The target is a DUF6293 domain-containing protein.

Target sequence: MGKKKLIKYFLREKPSMMLVRLRDKSKPRYPSIIAKEVDCTYAHTVRVLQELEKHGLITFEKKGRRKIIRLTKEGQEIADSLLKLINLLEK

Starting minibinder: MKNKIKEIIKSVIETAKENGDDEVMEELLKKYGSSEEEALEIAKLYAEEYDDLDEVLELIKEVEKEQ

The two are predicted to dock like this:
């Protein structure tokens, strides 16, 4: 896992918000839903999510007929830290 | 070849509409009008998300071999 590659991703608003939106476990998380919530194209959203999976921050899990996205333990820690950083920067 | 691409796009749009995936449907319709290659990429990504689209994935693989 390239630490510099992840930093580059998370210094951009859209990838950071995608990981933060995955913290919401109240409903199934699909790439199309994430794309809508962060106002990003579907194709770009899937590309980012696949890179996050490659680095061990998320998994895709089959639930019925669809694959849903789940944060890994590391992904959760990064998502929580990103939200804290975002909140500090918005002050 | 073009008939296969049209069939692929139509099938994915229908599934996206049924699922309420408006962003996928809108992106596909827009790209199909301007770039079939980009439309196929979107269709492939969506078809990999769903078990119900395995036949579409096979059609996409056939089109990719012919390109």

All structures and binding outcomes here are computed predictions, not measurements.

Trial 1 makes L45A/E49M in the binder's third helix. Leu45 rests on target Ala43 and Val46, while Glu49 touches target Pro31, hydrogen-bonds to Tyr42 and pairs with Arg66. The result is a large predicted gain and becomes the running best. Ala45 adds target Tyr42 to its contacts. Met49 gives up the polar side-chain bonds, lies against target Pro31, Val46, Phe60 and Lys67, and keeps a backbone bond to Lys67. Binder Glu48 now engages target Arg47, Gln50 and Lys67. Alanine probably lets the helix settle closer while methionine fills a hydrophobic patch, though neither swap is tested alone.

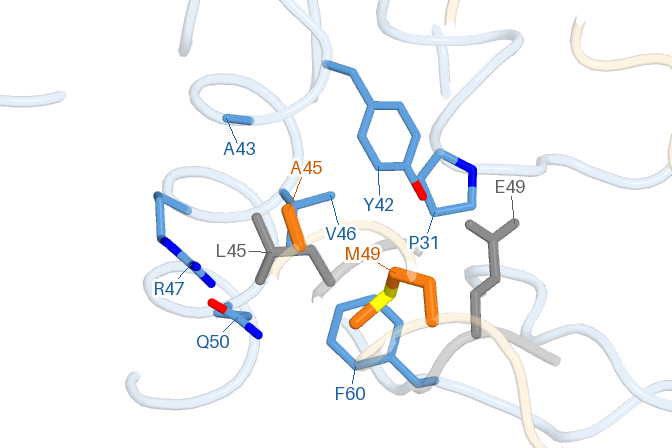
L45A/E49M, with old side chains gray, new ones orange, and target residues including Pro31, Tyr42, Val46 and Phe60 blue. The close-ups each come from a single predicted structure, whose polar contacts are dashed; the text goes by what most predictions agree on, which may be fewer bonds.

Trial 2 tries D21L/E23Y/Y46M. Binder Asp21 bonds to target Ser32 and Arg66, Glu23 pairs with target Lys36, and Tyr46 leans on target Tyr42. The variant ranks far lower than the running best and cannot be placed reliably on the target. Losing acidic partners for basic residues, along with an aromatic contact, may be why.

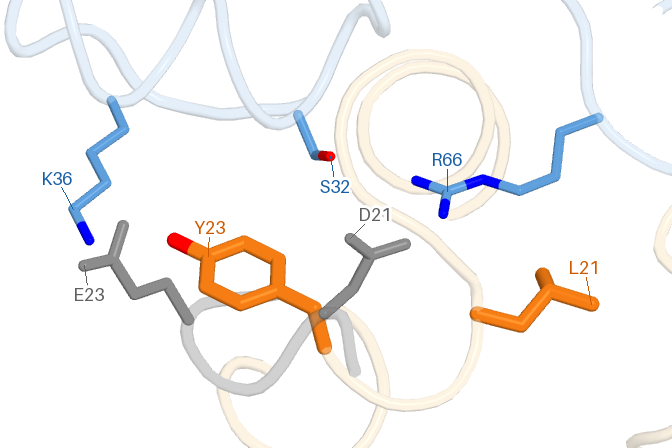
D21L/E23Y overlaid on the earlier design's pose, with target Ser32, Lys36 and Arg66.

Trial 3 is V24I/D51W. Binder Val24 touches target Tyr42, and Asp51, in a loop, makes a salt bridge to target Lys62 and a backbone bond to Arg65. Predicted binding is about unchanged, so neither swap is kept. Ile24 still meets Tyr42. Trp51 keeps the backbone bond and spreads over target Glu61, Lys62, Arg66 and Lys67. The added packing may offset the lost salt bridge and the hydrogen bonds lost elsewhere.

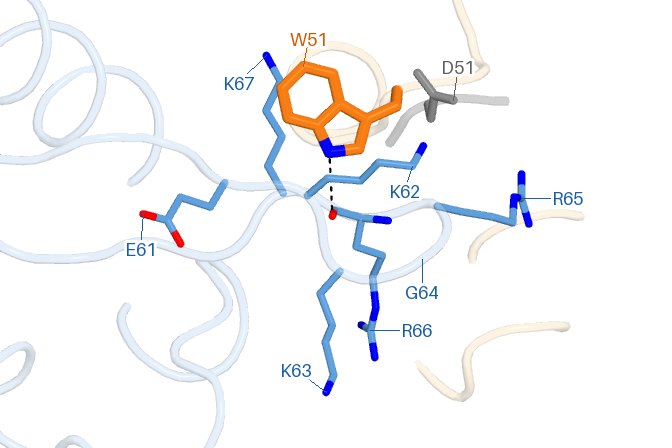
D51W beside the target stretch from Glu61 to Lys67.

In trial 4, I13V/K44R changes binder Ile13, which has no lasting target contact, and Lys44, which grazes target Arg47. It ranks about level with the running best and is set aside. Val13 also stays clear of the target, and Arg44 puts its positive charge near Arg47 with no evident net cost.

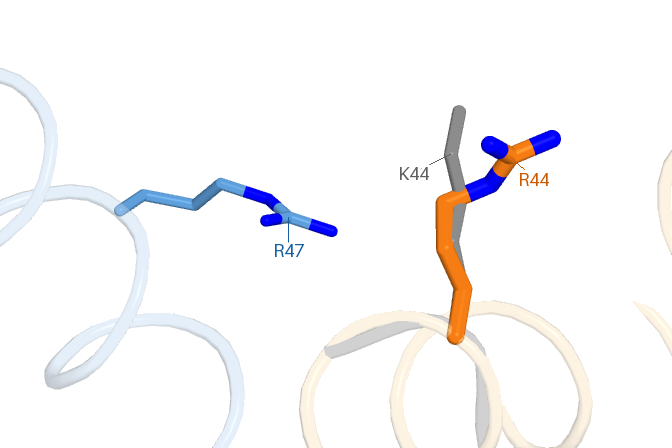
K44R next to target Arg47.

Trial 5, N19W/Y46I, replaces binder Asn19, which sits against target Arg66, and Tyr46, against target Tyr42. This is a much poorer predicted binder, with no dependable pose. Tryptophan may be too bulky beside Arg66, or isoleucine may be a poor substitute for the aromatic ring.

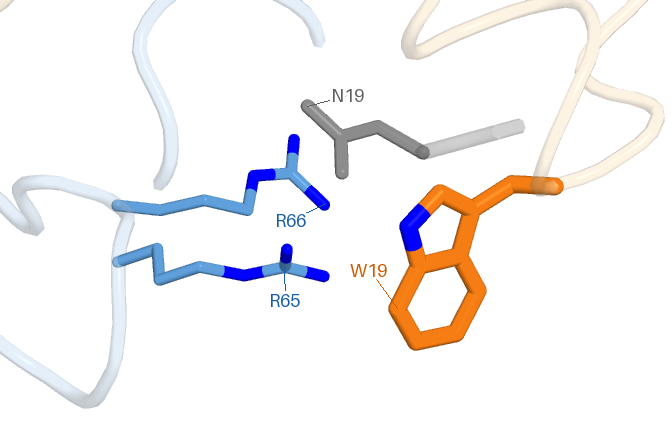
N19W overlaid on the earlier design's pose, with target Arg65 and Arg66.

Trial 6 makes D22Y/E23N in the binder's second helix, where Asp22 has no stable contact and Glu23 pairs with target Lys36. The swaps are predicted to strengthen binding and join the running best. Tyr22 finds no steady partner, while Asn23 trades the salt bridge for a hydrogen bond to the backbone of target Ser32. Binder Asp21 and Glu27 gain packing against target Ser32 and Tyr42, respectively. A shorter residue at 23 may let this region fit more closely.

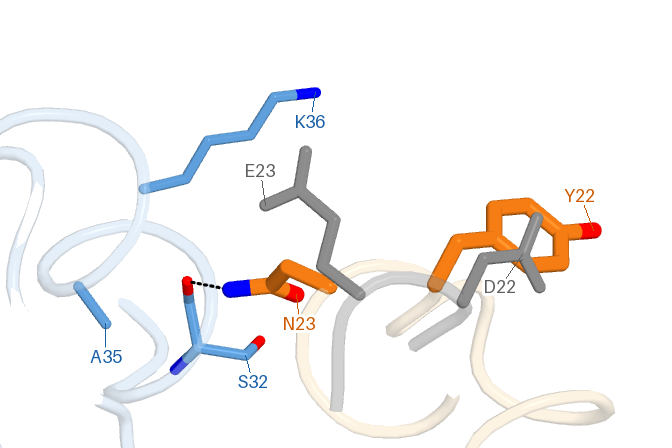
D22Y/E23N near target Ser32, Ala35 and Lys36.

Trial 7 tests E27K/Y46H. Binder Glu27 lies against target Thr41 and Tyr42 and hydrogen-bonds to the latter's backbone; binder Tyr46 also touches Tyr42. A large predicted loss follows, and the binding mode becomes uncertain. Lysine cannot accept a hydrogen bond and brings positive charge to a basic surface, but the smaller, more polar histidine could matter too.

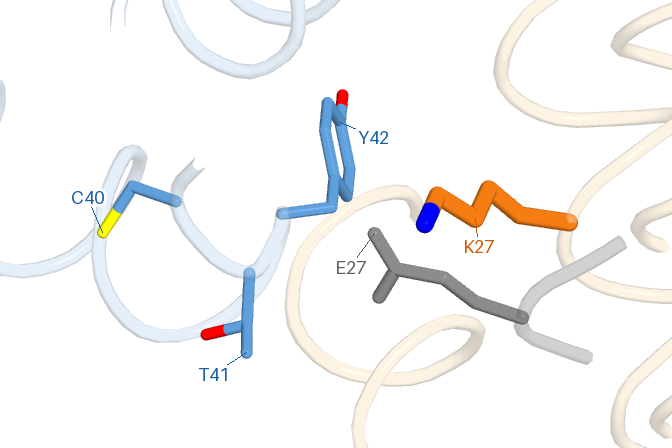
E27K with target Cys40, Thr41 and Tyr42.

Trial 8, V24R/E41V, alters binder Val24, which contacts target Tyr42, and Glu41, which forms a salt bridge with target Arg47. The design ranks far lower, and no trustworthy pose emerges. Both swaps make the binder less negative, and arginine may fit badly where a compact hydrophobic group meets the ring.

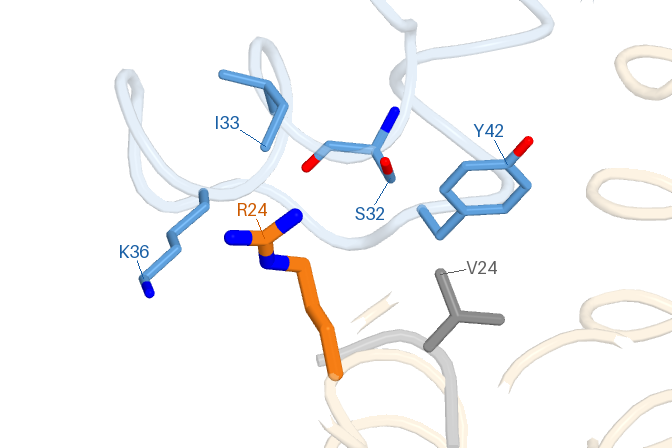
V24R overlaid on the earlier design's pose, with target Ser32, Ile33, Lys36 and Tyr42.

Trial 9 combines T15V/N23D/Y50V. Binder Thr15 has no regular partner, Asn23 bonds to the backbone of target Ser32, and the loop residue Tyr50 lies on target Arg65 and Arg66. This is a better predicted binder and the new running best. Asp23 restores a salt bridge to target Lys36, Val50 only brushes the arginines, and Val15 stays out of contact. Binder Glu18 gains a salt bridge to Arg65. The new charge pairs plausibly outweigh the lost packing.

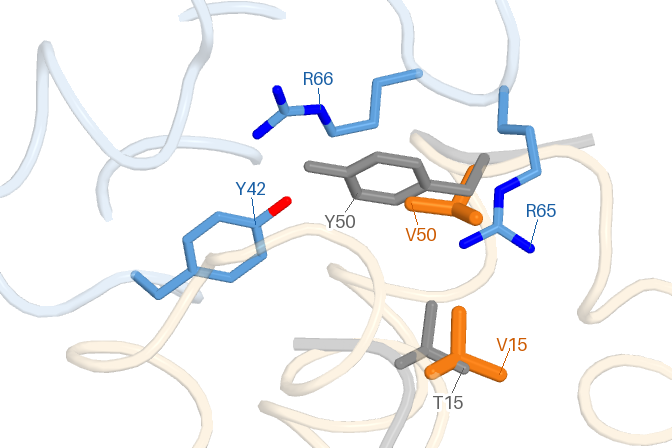
T15V/Y50V with target Tyr42, Arg65 and Arg66.

Trial 10 is V15D/A45D. Binder Val15 makes no steady contact, whereas Ala45 nestles against target Tyr42, Ala43 and Val46. The pair is predicted to weaken binding sharply, leaving no reliable pose. Burying a charge against that nonpolar patch is a likely cause, though Asp15 could also unsettle the binder's first helix.

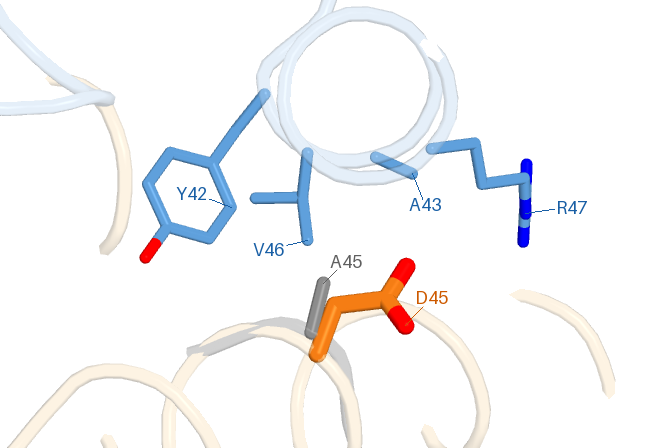
A45D with target Tyr42, Ala43, Val46 and Arg47.

Trial 11 makes V24A/E48S/D51L. Binder Val24 meets target Tyr42, Glu48 bonds to target Arg47, Gln50 and Lys67, and Asp51 holds target Lys62 and Arg65. The predicted loss is large. Ala24 leaves Tyr42 and only skims target Ser32, Ser48 keeps just glancing contacts, and Leu51 disengages, backbone bond included. Any of these could contribute, and the packing gained elsewhere apparently cannot compensate.

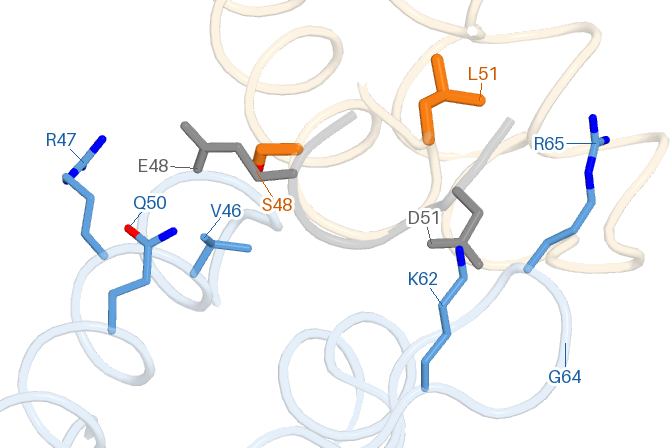
E48S/D51L with target residues including Arg47, Gln50, Lys62 and Arg65.

In trial 12, the swaps are I42Y/M49Y/V50Y. Binder Ile42 grazes target Tyr42 and Ala43, Met49 fills the patch around target Phe60, and Val50 brushes target Arg65 and Arg66. The variant ranks far below the running best, and its placement is unreliable. The added rings may crowd the interface, particularly where flexible methionine sits.

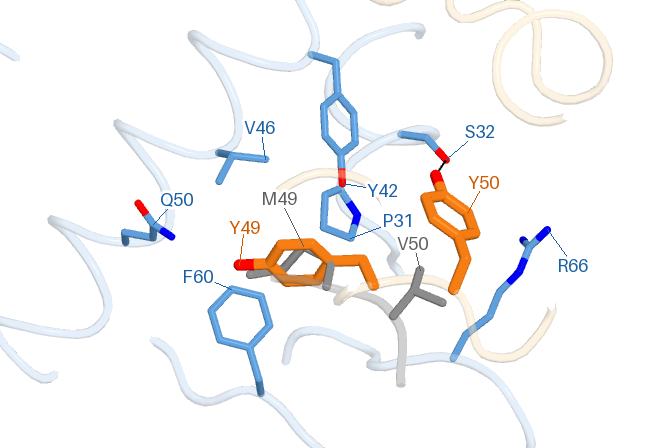
M49Y/V50Y with target residues including Pro31, Val46, Phe60 and Arg66.

Trial 13 tries D21Q/A45L. Binder Asp21 bonds to target Ser32 and Arg66, and Ala45 touches target Tyr42, Ala43 and Val46. It yields a much poorer predicted binder. Gln21 keeps the Ser32 hydrogen bond but loses the salt bridge. Leu45 contacts target Arg47 in place of Tyr42, and binder Asn19 loses its backbone bond to Arg66. Leucine may prop the helix away, though the lost charge could count as much.

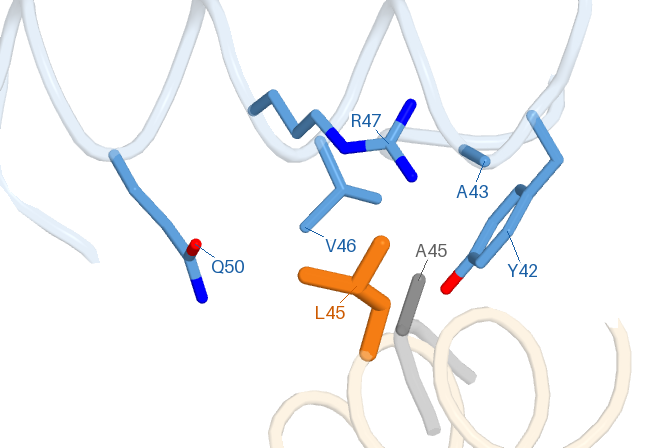
A45L with target Tyr42, Ala43, Val46, Arg47 and Gln50.

Trial 14, E18Y/E41Y, replaces binder glutamates paired with target Arg65 and Arg47, respectively. Binding is predicted to weaken greatly. Tyr18 has no lasting contact, Tyr41 rests on target Ala43 and Arg47, and binder Asp23 loses its bridge to target Lys36. Aromatic packing seems a poor exchange for these charge pairs.

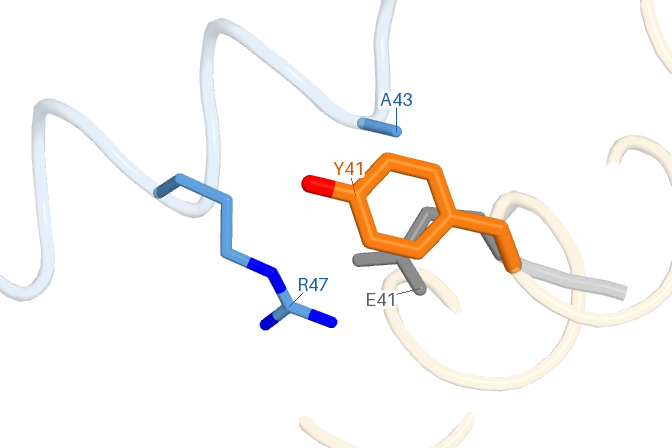
E41Y beside target Ala43 and Arg47.

Trial 15 is D23Q/K44R/V50Y. Binder Asp23 pairs with target Lys36, Lys44 skims target Arg47, and Val50 lightly meets target Arg65 and Arg66. The design ranks much lower. Gln23 bonds instead to the backbone of target Cys40, Arg44 sits near the like-charged Arg47, and Tyr50 lies on Arg66. Binder Glu18 and Asn19 lose their bonds to Arg65 and Arg66. Since K44R is tolerated in trial 4, the other swaps are the likelier causes.

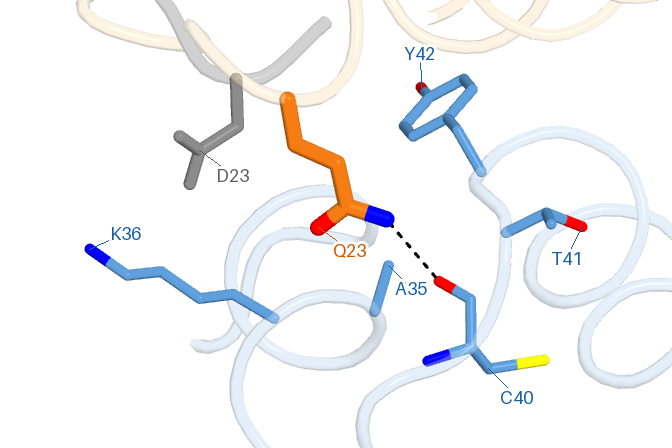
D23Q with target residues including Lys36, Cys40 and Tyr42.

Trial 16 makes N19E/A45M/D52T. Binder Asn19 touches and bonds to target Arg66, Ala45 sits against target Tyr42, Ala43 and Val46, and Asp52 pairs with target Arg65. The outcome is a large predicted loss. Glu19 forms a salt bridge with Arg66, while Thr52 touches Arg65 without one. Met45 exchanges Tyr42 for target Arg47, binder Glu48 loses target Gln50, and binder Met49 loses Val46. Bulk at 45 again appears to displace the helix, although the other swaps may share the cost.

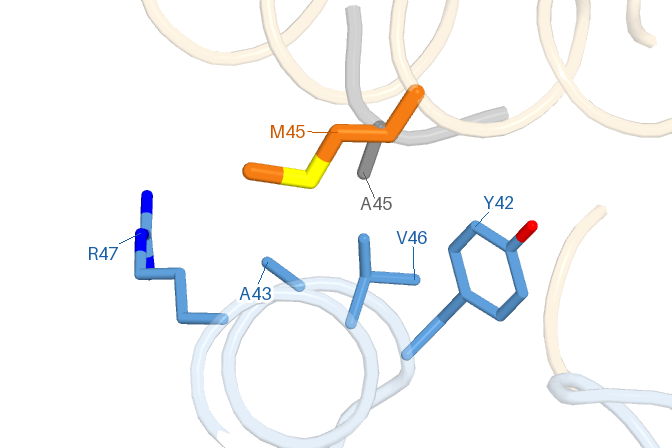
A45M with target Tyr42, Ala43, Val46 and Arg47.

The best design overall comes from trial 9. It carries T15V/D22Y/E23D/L45A/E49M/Y50V and is a far better predicted binder than the start, with a confidently modelled interface.

Final sequence: MKNKIKEIIKSVIEVAKENGDYDVMEELLKKYGSSEEEALEIAKAYAEMVDDLDEVLELIKEVEKEQ

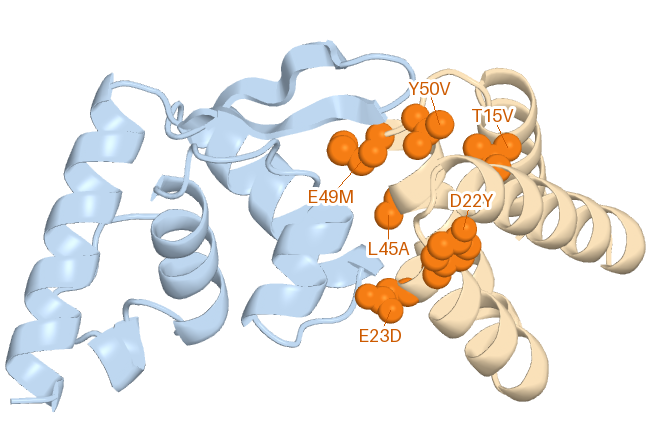
The whole final complex, with the target pale blue, the binder pale orange and side chains that differ from the start as orange spheres.

The predictions favor a snug hydrophobic center surrounded by acidic side chains, though every preference is inferred from combined swaps. At the center, they favor a small nonpolar residue at binder position 45 and a flexible hydrophobic one at 49, reaching target Pro31, Val46 and Phe60. Target Tyr42 is best met by valine or isoleucine at 24, tyrosine at 46, and glutamate at 27 to bond with its backbone.

Around that center, binder Glu18 and Asp52 pair with target Arg65, Asp21 with target Arg66, Asp23 with target Lys36, and Glu41 and Glu48 with target Arg47. Short side chains seem to suit binder positions 23 and 50, while 51 accepts aspartate or tryptophan, both of which keep its backbone bond to Arg65. The predictions argue against bulk or charge at 45, tyrosines at 49 and 50, disturbing the residues around target Tyr42, and stripping away the acids that face this basic surface.